Sequence changes in a nanobody modelled against a Clostridiaceae carrier protein-like domain

The surface covered by the binder lay mainly toward the C-terminus of the target, a putative Se/S carrier protein-like domain-containing protein from Clostridiaceae. It spanned the end of a helix, the following loop and strand, and the tail of the chain. The binder was a 125-residue nanobody (VHH). All structures and binding effects described here were computed, and none was measured.

Target sequence: MDIYYVITFQNTHGAISGESILKNNNIKVEIMPTPTVITKSCGISIKIETEFIEQVKSLVEKGELVIKNIYEKSGTGYKTYTI

Starting binder sequence: QVQLVETGGGLVQAGGSLRLSCAASGRTEGFNQMAWFRQAPGTEREFVALISISGRTKYADSVKGRFVISRDNDKNMAYLQMNSLKSEDTAIYYCGAADGYVFSPSLVMKLIEYWGQGTQVTVSS

Residues are numbered sequentially along each chain, without an antibody numbering scheme. Each trial was made from and compared with the baseline, the best design up to that point. CDR1, CDR2 and CDR3 are the binder's three variable loops.

Trial 1. Phe103Gln replaced a CDR3 ring that rested against target Val60, Glu61 and Ile83. The variant ranked far worse in silico, and the change was dropped. No reliable bound arrangement emerged, so the glutamine's contacts could not be assigned. A flexible, polar amide was probably a poor substitute for a broad hydrophobic ring beside valine and isoleucine.

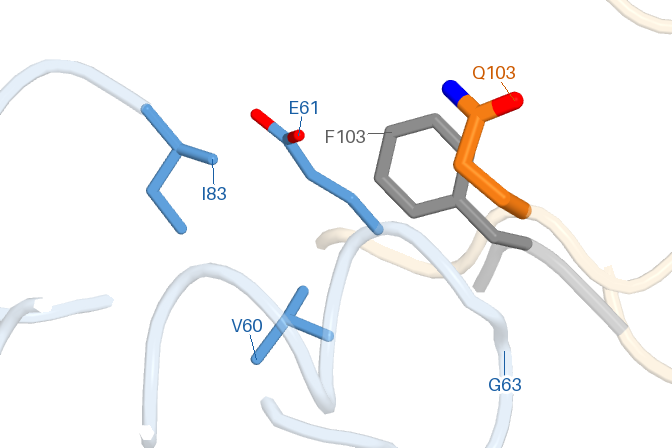
Phe103Gln near target Val60, Glu61, Gly63 and Ile83, with the old side chain in gray, the new one in orange and target residues in blue. Only one of the repeated predictions is pictured each time, with dashes for its possible hydrogen bonds; the discussion ignores those that don't recur across predictions.

Trial 2. Phe103His put a different aromatic ring in place of the phenylalanine that met target Val60, Glu61 and Ile83. The modelled interaction became much weaker, and Phe103 was kept. The binder's placement was again uncertain. Histidine is smaller and more polar than phenylalanine, which suggested that aromatic character alone did not satisfy this site.

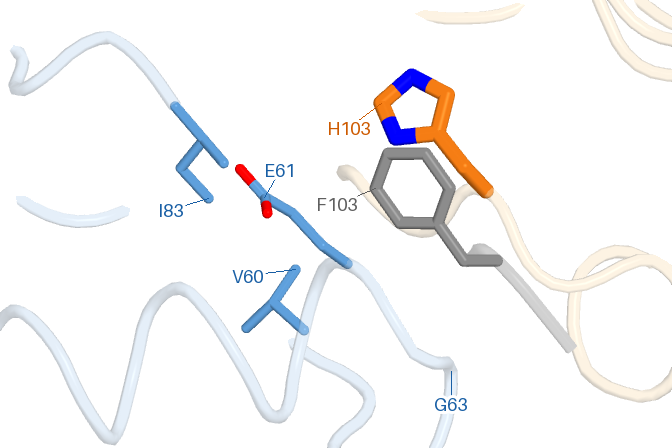
Phe103His with target Val60, Glu61, Gly63 and Ile83.

Trial 3. Arg56Ile, in CDR2, removed an arginine that lay against target Glu61 and formed a salt bridge with it. The variant outperformed the baseline in silico and replaced it. Ile56 still touched Glu61 and also reached target Ile83. An exposed salt bridge often contributes little because water competes for both charges, and added nonpolar contact with Ile83 plausibly more than repaid its loss.

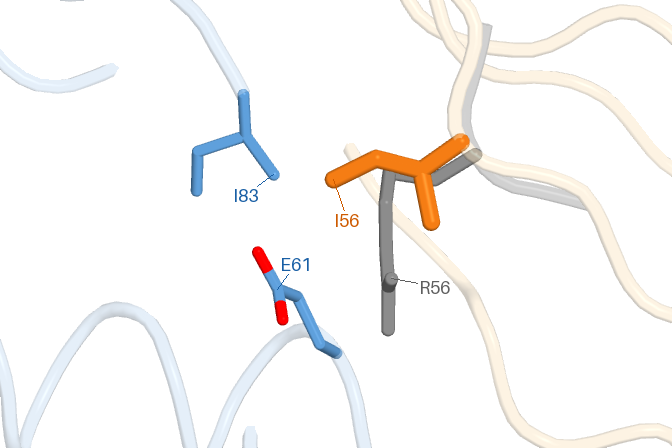
Arg56Ile with target Glu61 and Ile83.

Trial 4. Glu29Asp/Ser54Asn/Phe103Tyr altered all three loops. Binder Glu29 had only grazed target Lys40, Ser54 had touched target Ile83 and hydrogen-bonded to its backbone, and Phe103 had covered Val60, Glu61 and Ile83. The modelled interface deteriorated sharply, and none of the changes was retained. The complex was too uncertain to interpret. A tyrosine hydroxyl might have been unwelcome in the nonpolar site, or asparagine might have crowded Ile83, but these effects could not be separated.

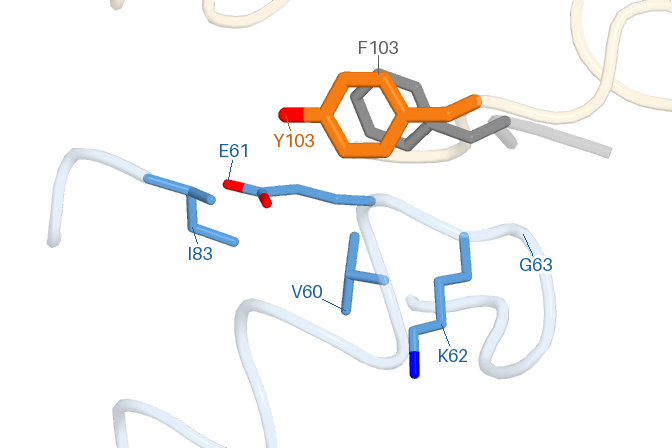
Phe103Tyr with target Val60, Glu61, Lys62, Gly63 and Ile83.

Trial 5. Lys58Arg exchanged one positive side chain for another in CDR2, where the lysine donated hydrogen bonds to the backbone of target Glu61 and Lys62. The design ranked worse computationally, so the baseline kept Lys58. Arg58 preserved the bond to Glu61 but lost that to Lys62. Lysine's compact amino group may have fitted the carbonyls at this helix end more readily than the flat guanidinium group did.

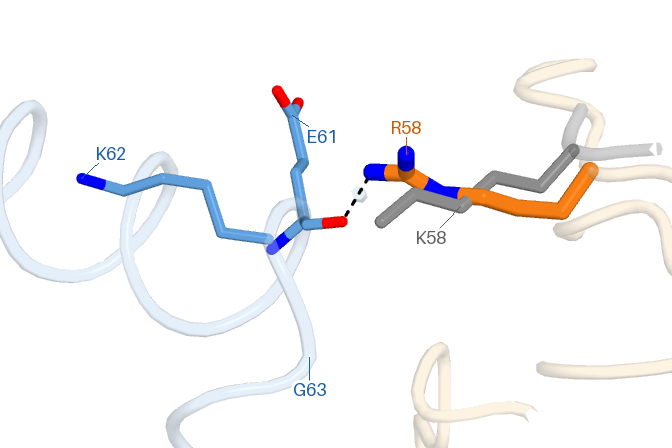
Lys58Arg with target Glu61, Lys62 and Gly63.

Trial 6. Tyr101Gln/Phe103Ile/Leu107Phe were all in CDR3. Binder Tyr101 had nestled against target Val60, Ile67 and Ile83, pairing backbone to backbone with Ile67 and hydrogen-bonding to the backbone of Ile83. Phe103 had contacted Val60, Glu61 and Ile83, while Leu107 had brushed Val66. The variant underperformed by a wide margin in silico and was discarded. It had no dependable docking geometry. Removing both rings probably left the target's hydrophobic patch poorly covered, although no single change could be blamed.

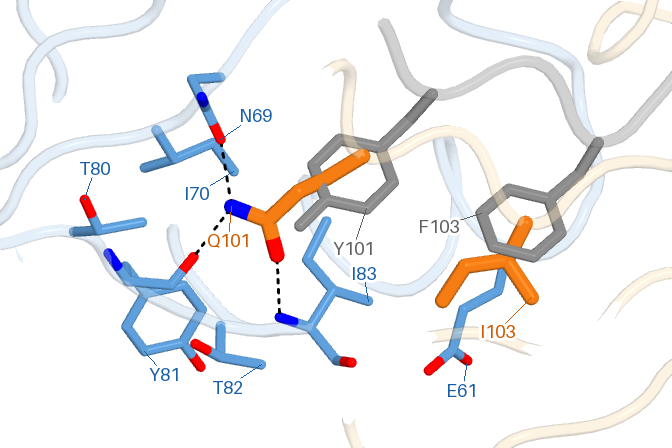
Tyr101Gln/Phe103Ile with target Glu61, Asn69, Ile70, Thr80, Tyr81, Thr82 and Ile83.

Trial 7. Asn32Gly/Tyr101Gly/Phe103Ile changed a CDR1 asparagine that hydrogen-bonded to target Asn69 and the backbone of Lys68, along with the rings that contacted Val60, Glu61, Ile67 and Ile83. The modelled interaction was far weaker, and the baseline stood. No binding mode could be assigned with confidence. Glycine offers no side chain for packing or hydrogen bonding and makes a loop more flexible, so several losses may have compounded.

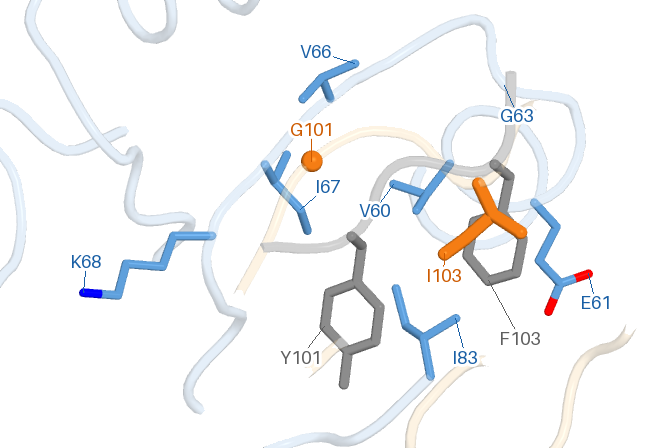
Tyr101Gly/Phe103Ile laid onto the earlier design's pose, with target Val60, Glu61, Gly63, Val66, Ile67, Lys68 and Ile83.

Trial 8. Ser52Thr/Gly100Thr/Ser104Arg enlarged three small binder residues. Ser52 had hydrogen-bonded to the backbone of target Ile83, Gly100 had lightly touched Ile67 and Lys68, and Ser104 had sat against Gly63. The variant ranked far worse in the predictions and was not carried forward. Its position on the target was unresolved. Branching at position 52 or 100, or a long charged side chain at 104, could each have disturbed the fit.

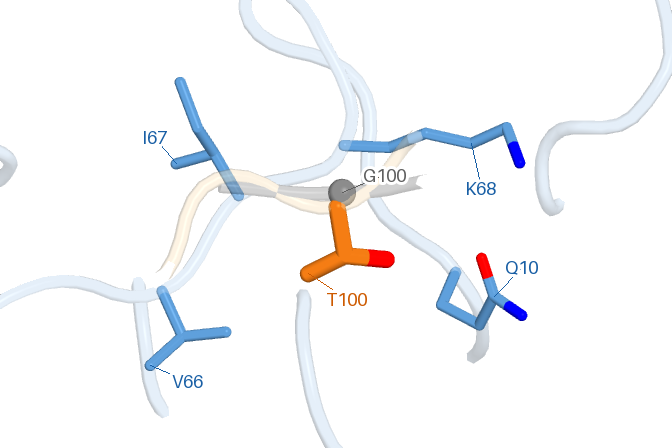
Gly100Thr with target Gln10, Val66, Ile67 and Lys68.

Trial 9. Gly100Ala/Ser104Asn modified the CDR3 glycine that skimmed target Ile67 and Lys68 and the serine that adjoined Gly63. The modelled interface was essentially unchanged in quality, and the baseline was retained. Ala100 reached target Gln10, and Asn104 kept the contact with Gly63. Both positions apparently had room for modestly larger side chains, though together these brought no clear benefit.

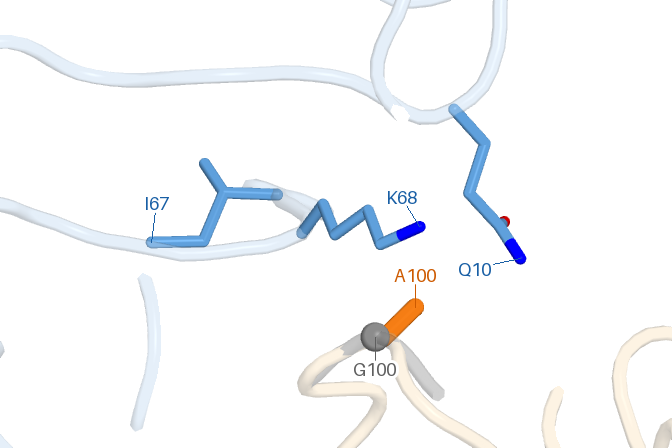
Gly100Ala with target Gln10, Ile67 and Lys68.

Trial 10. Ile53Val/Phe103Tyr/Leu111Ile affected binder residues that had leaned on target Thr82, on Val60, Glu61 and Ile83, and on Val66, respectively. The modelled interface deteriorated greatly, and all three changes were set aside. The prediction did not settle on a trustworthy complex. Phe103Tyr was shared with trial 4 and was the natural suspect, since the other changes were conservative, but it was never tested alone.

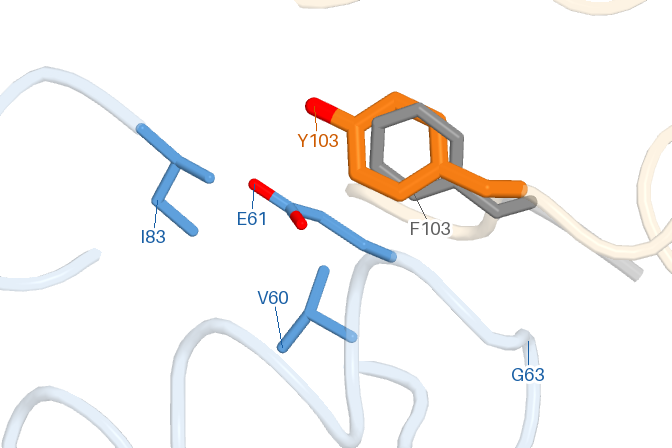
Phe103Tyr with target Val60, Glu61, Gly63 and Ile83.

Trial 11. Ser52Glu replaced the CDR2 serine that hydrogen-bonded to the backbone of target Ile83. This variant heavily underperformed the baseline in silico, and Ser52 remained. No credible bound structure was obtained. Glutamate is longer than serine and, when charged, cannot donate a side-chain hydrogen bond. Because Ile83 ends the modelled chain, repulsion from its terminal carboxylate may also have contributed.

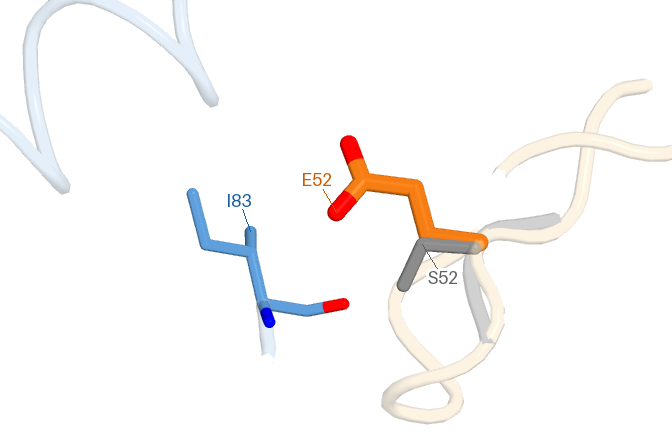
Ser52Glu laid onto the earlier design's pose, with target Ile83.

Trial 12. Lys58Arg/Gly100Leu/Ser104Asn changed the lysine bonded to the backbone of target Glu61 and Lys62, the glycine in faint contact with Ile67 and Lys68, and the serine beside Gly63. The modelled interaction became stronger, and the variant became the baseline with all three changes. Leu100 lay against target Gln10 and Lys68, Arg58 bonded to the Glu61 backbone alone, and Asn104 stayed against Gly63. Arg58 had been unfavorable by itself and Asn104 had been part of a neutral pair. Leucine filling space along the target's Gln10 and Lys68 was therefore a plausible source of the gain, but no variant isolated it.

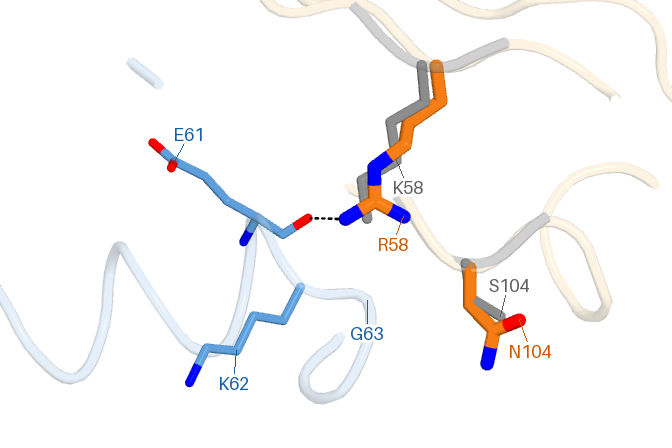
Lys58Arg/Ser104Asn with target Glu61, Lys62 and Gly63.

Trial 13. Asp99Ser/Leu107Arg replaced CDR3 residues that made only glancing contact with target Lys68 and Val66, respectively. The design ranked far worse in silico, leaving the baseline as it was. Ser99 still grazed Lys68, and Arg107 brushed Gly63 and Val66. Elsewhere in the binder, Val102 lost its contact with Val66 while Leu100 gained one, and Glu113 lost a hydrogen bond to target Gln10. These shifts suggested that one or both of the original residues helped to position CDR3, despite scarcely touching the target.

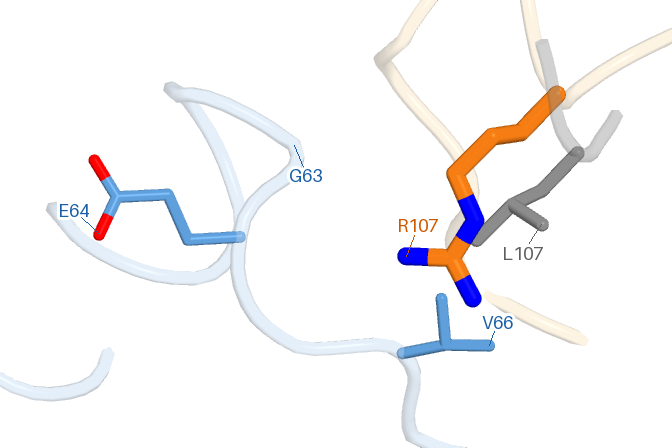
Leu107Arg with target Gly63, Glu64 and Val66.

Trial 14. Gly30Pro/Ile56Arg/Arg58Lys combined a CDR1 change with the return of two starting residues. Binder Gly30 had no persistent target contact, Ile56 touched Glu61 and Ile83, and Arg58 bonded to the Glu61 backbone. The modelled interaction became weaker, and the changes were not adopted. Pro30 made no lasting contact either. Lys58 regained the bond to target Lys62, and binder Asn104 gained one to the Gly63 backbone. Arg56 recovered its salt bridge with Glu61, but it lost Ile83 and lay near the like charge of target Lys57. That trade may have outweighed the added hydrogen bonds, in keeping with trial 3, though an effect of proline could not be excluded.

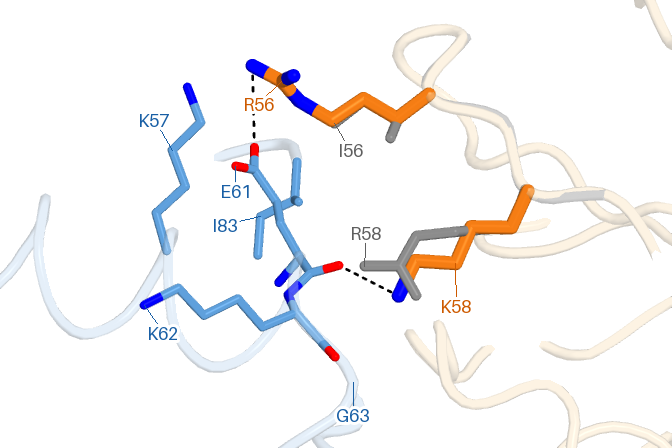
Ile56Arg/Arg58Lys with target Lys57, Glu61, Lys62, Gly63 and Ile83.

Trial 15. Ser54Gly/Ala98Thr changed a CDR2 serine that touched target Ile83 and bonded to its backbone through both side chain and main chain, and a CDR3 alanine with no regular target contact. The modelled interface improved, and both changes entered the baseline. Gly54 kept only the main-chain bond to Ile83, binder Ile53 lost contact with target Thr82, and Thr98 remained away from the target. The contacts did not explain the gain. Glycine may have eased the CDR2 turn, or threonine may have supported the base of CDR3.

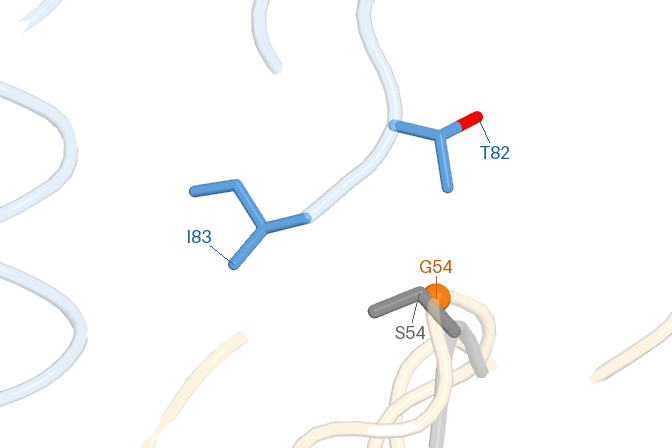
Ser54Gly with target Thr82 and Ile83.

Trial 16. Leu100Phe enlarged the CDR3 side chain that rested against target Gln10 and Lys68. The variant underperformed in silico, and Leu100 was kept. Phe100 touched the same residues, so the contacts alone did not account for the decline. A rigid ring perhaps adapted less well than leucine to these flexible, polar-tipped side chains.

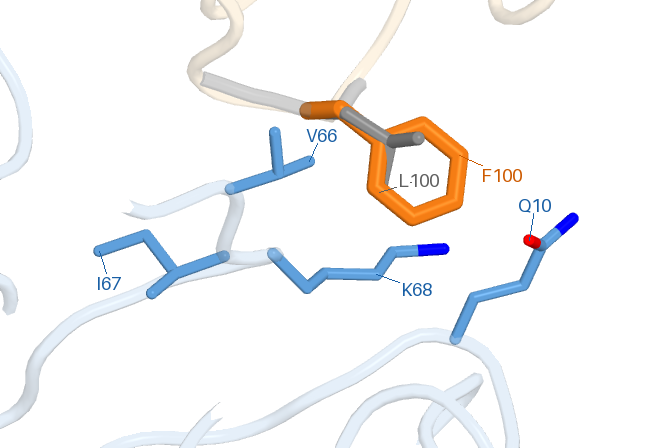
Leu100Phe with target Gln10, Val66, Ile67 and Lys68.

The best design was that of trial 15, which carried Ser54Gly/Arg56Ile/Lys58Arg/Ala98Thr/Gly100Leu/Ser104Asn. It ranked far better in silico than the starting binder, and its interface was predicted with confidence.

Final binder sequence: QVQLVETGGGLVQAGGSLRLSCAASGRTEGFNQMAWFRQAPGTEREFVALISIGGITRYADSVKGRFVISRDNDKNMAYLQMNSLKSEDTAIYYCGATDLYVFNPSLVMKLIEYWGQGTQVTVSS

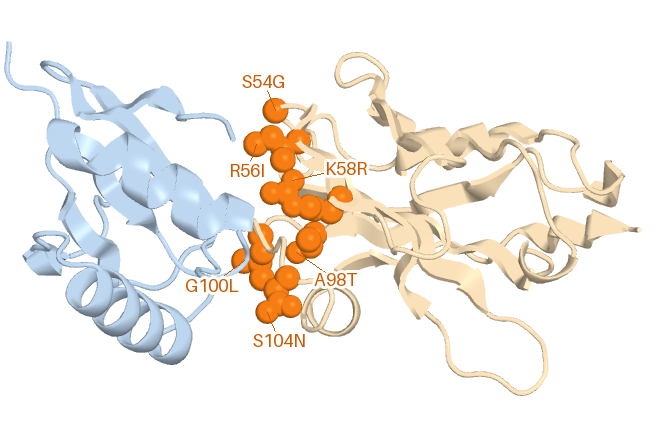
The whole final complex, with the target in pale blue, the binder in pale orange and side chains that differ from the start as orange spheres.

Overall, the predictions favored hydrophobic coverage of target Val60, Ile67 and Ile83, bordered by hydrogen bonds to the target backbone. Binder Phe103 and Tyr101 supplied the central rings. Phenylalanine at 103 was the best-supported requirement, whereas Tyr101, which also bonded to Ile67 and Ile83, was changed only alongside it. Around target Ile83, the favored binder residues were a small hydrogen-bond donor at 52, isoleucine rather than arginine at 56 and, as one of a pair of changes, glycine at 54. Leucine at 100 suited target Gln10 and Lys68 better than phenylalanine did. The remaining contacts came from binder Asn32 bonding to Lys68 and Asn69, Val102 against Val66, Asn104 against Gly63, and a basic residue at 58 bonding to the Glu61 backbone, where lysine was preferred in the only isolated comparison. The predictions argued against polar replacements at 103, glutamate at 52, removing both central rings, and changing Asp99 and Leu107 together to serine and arginine.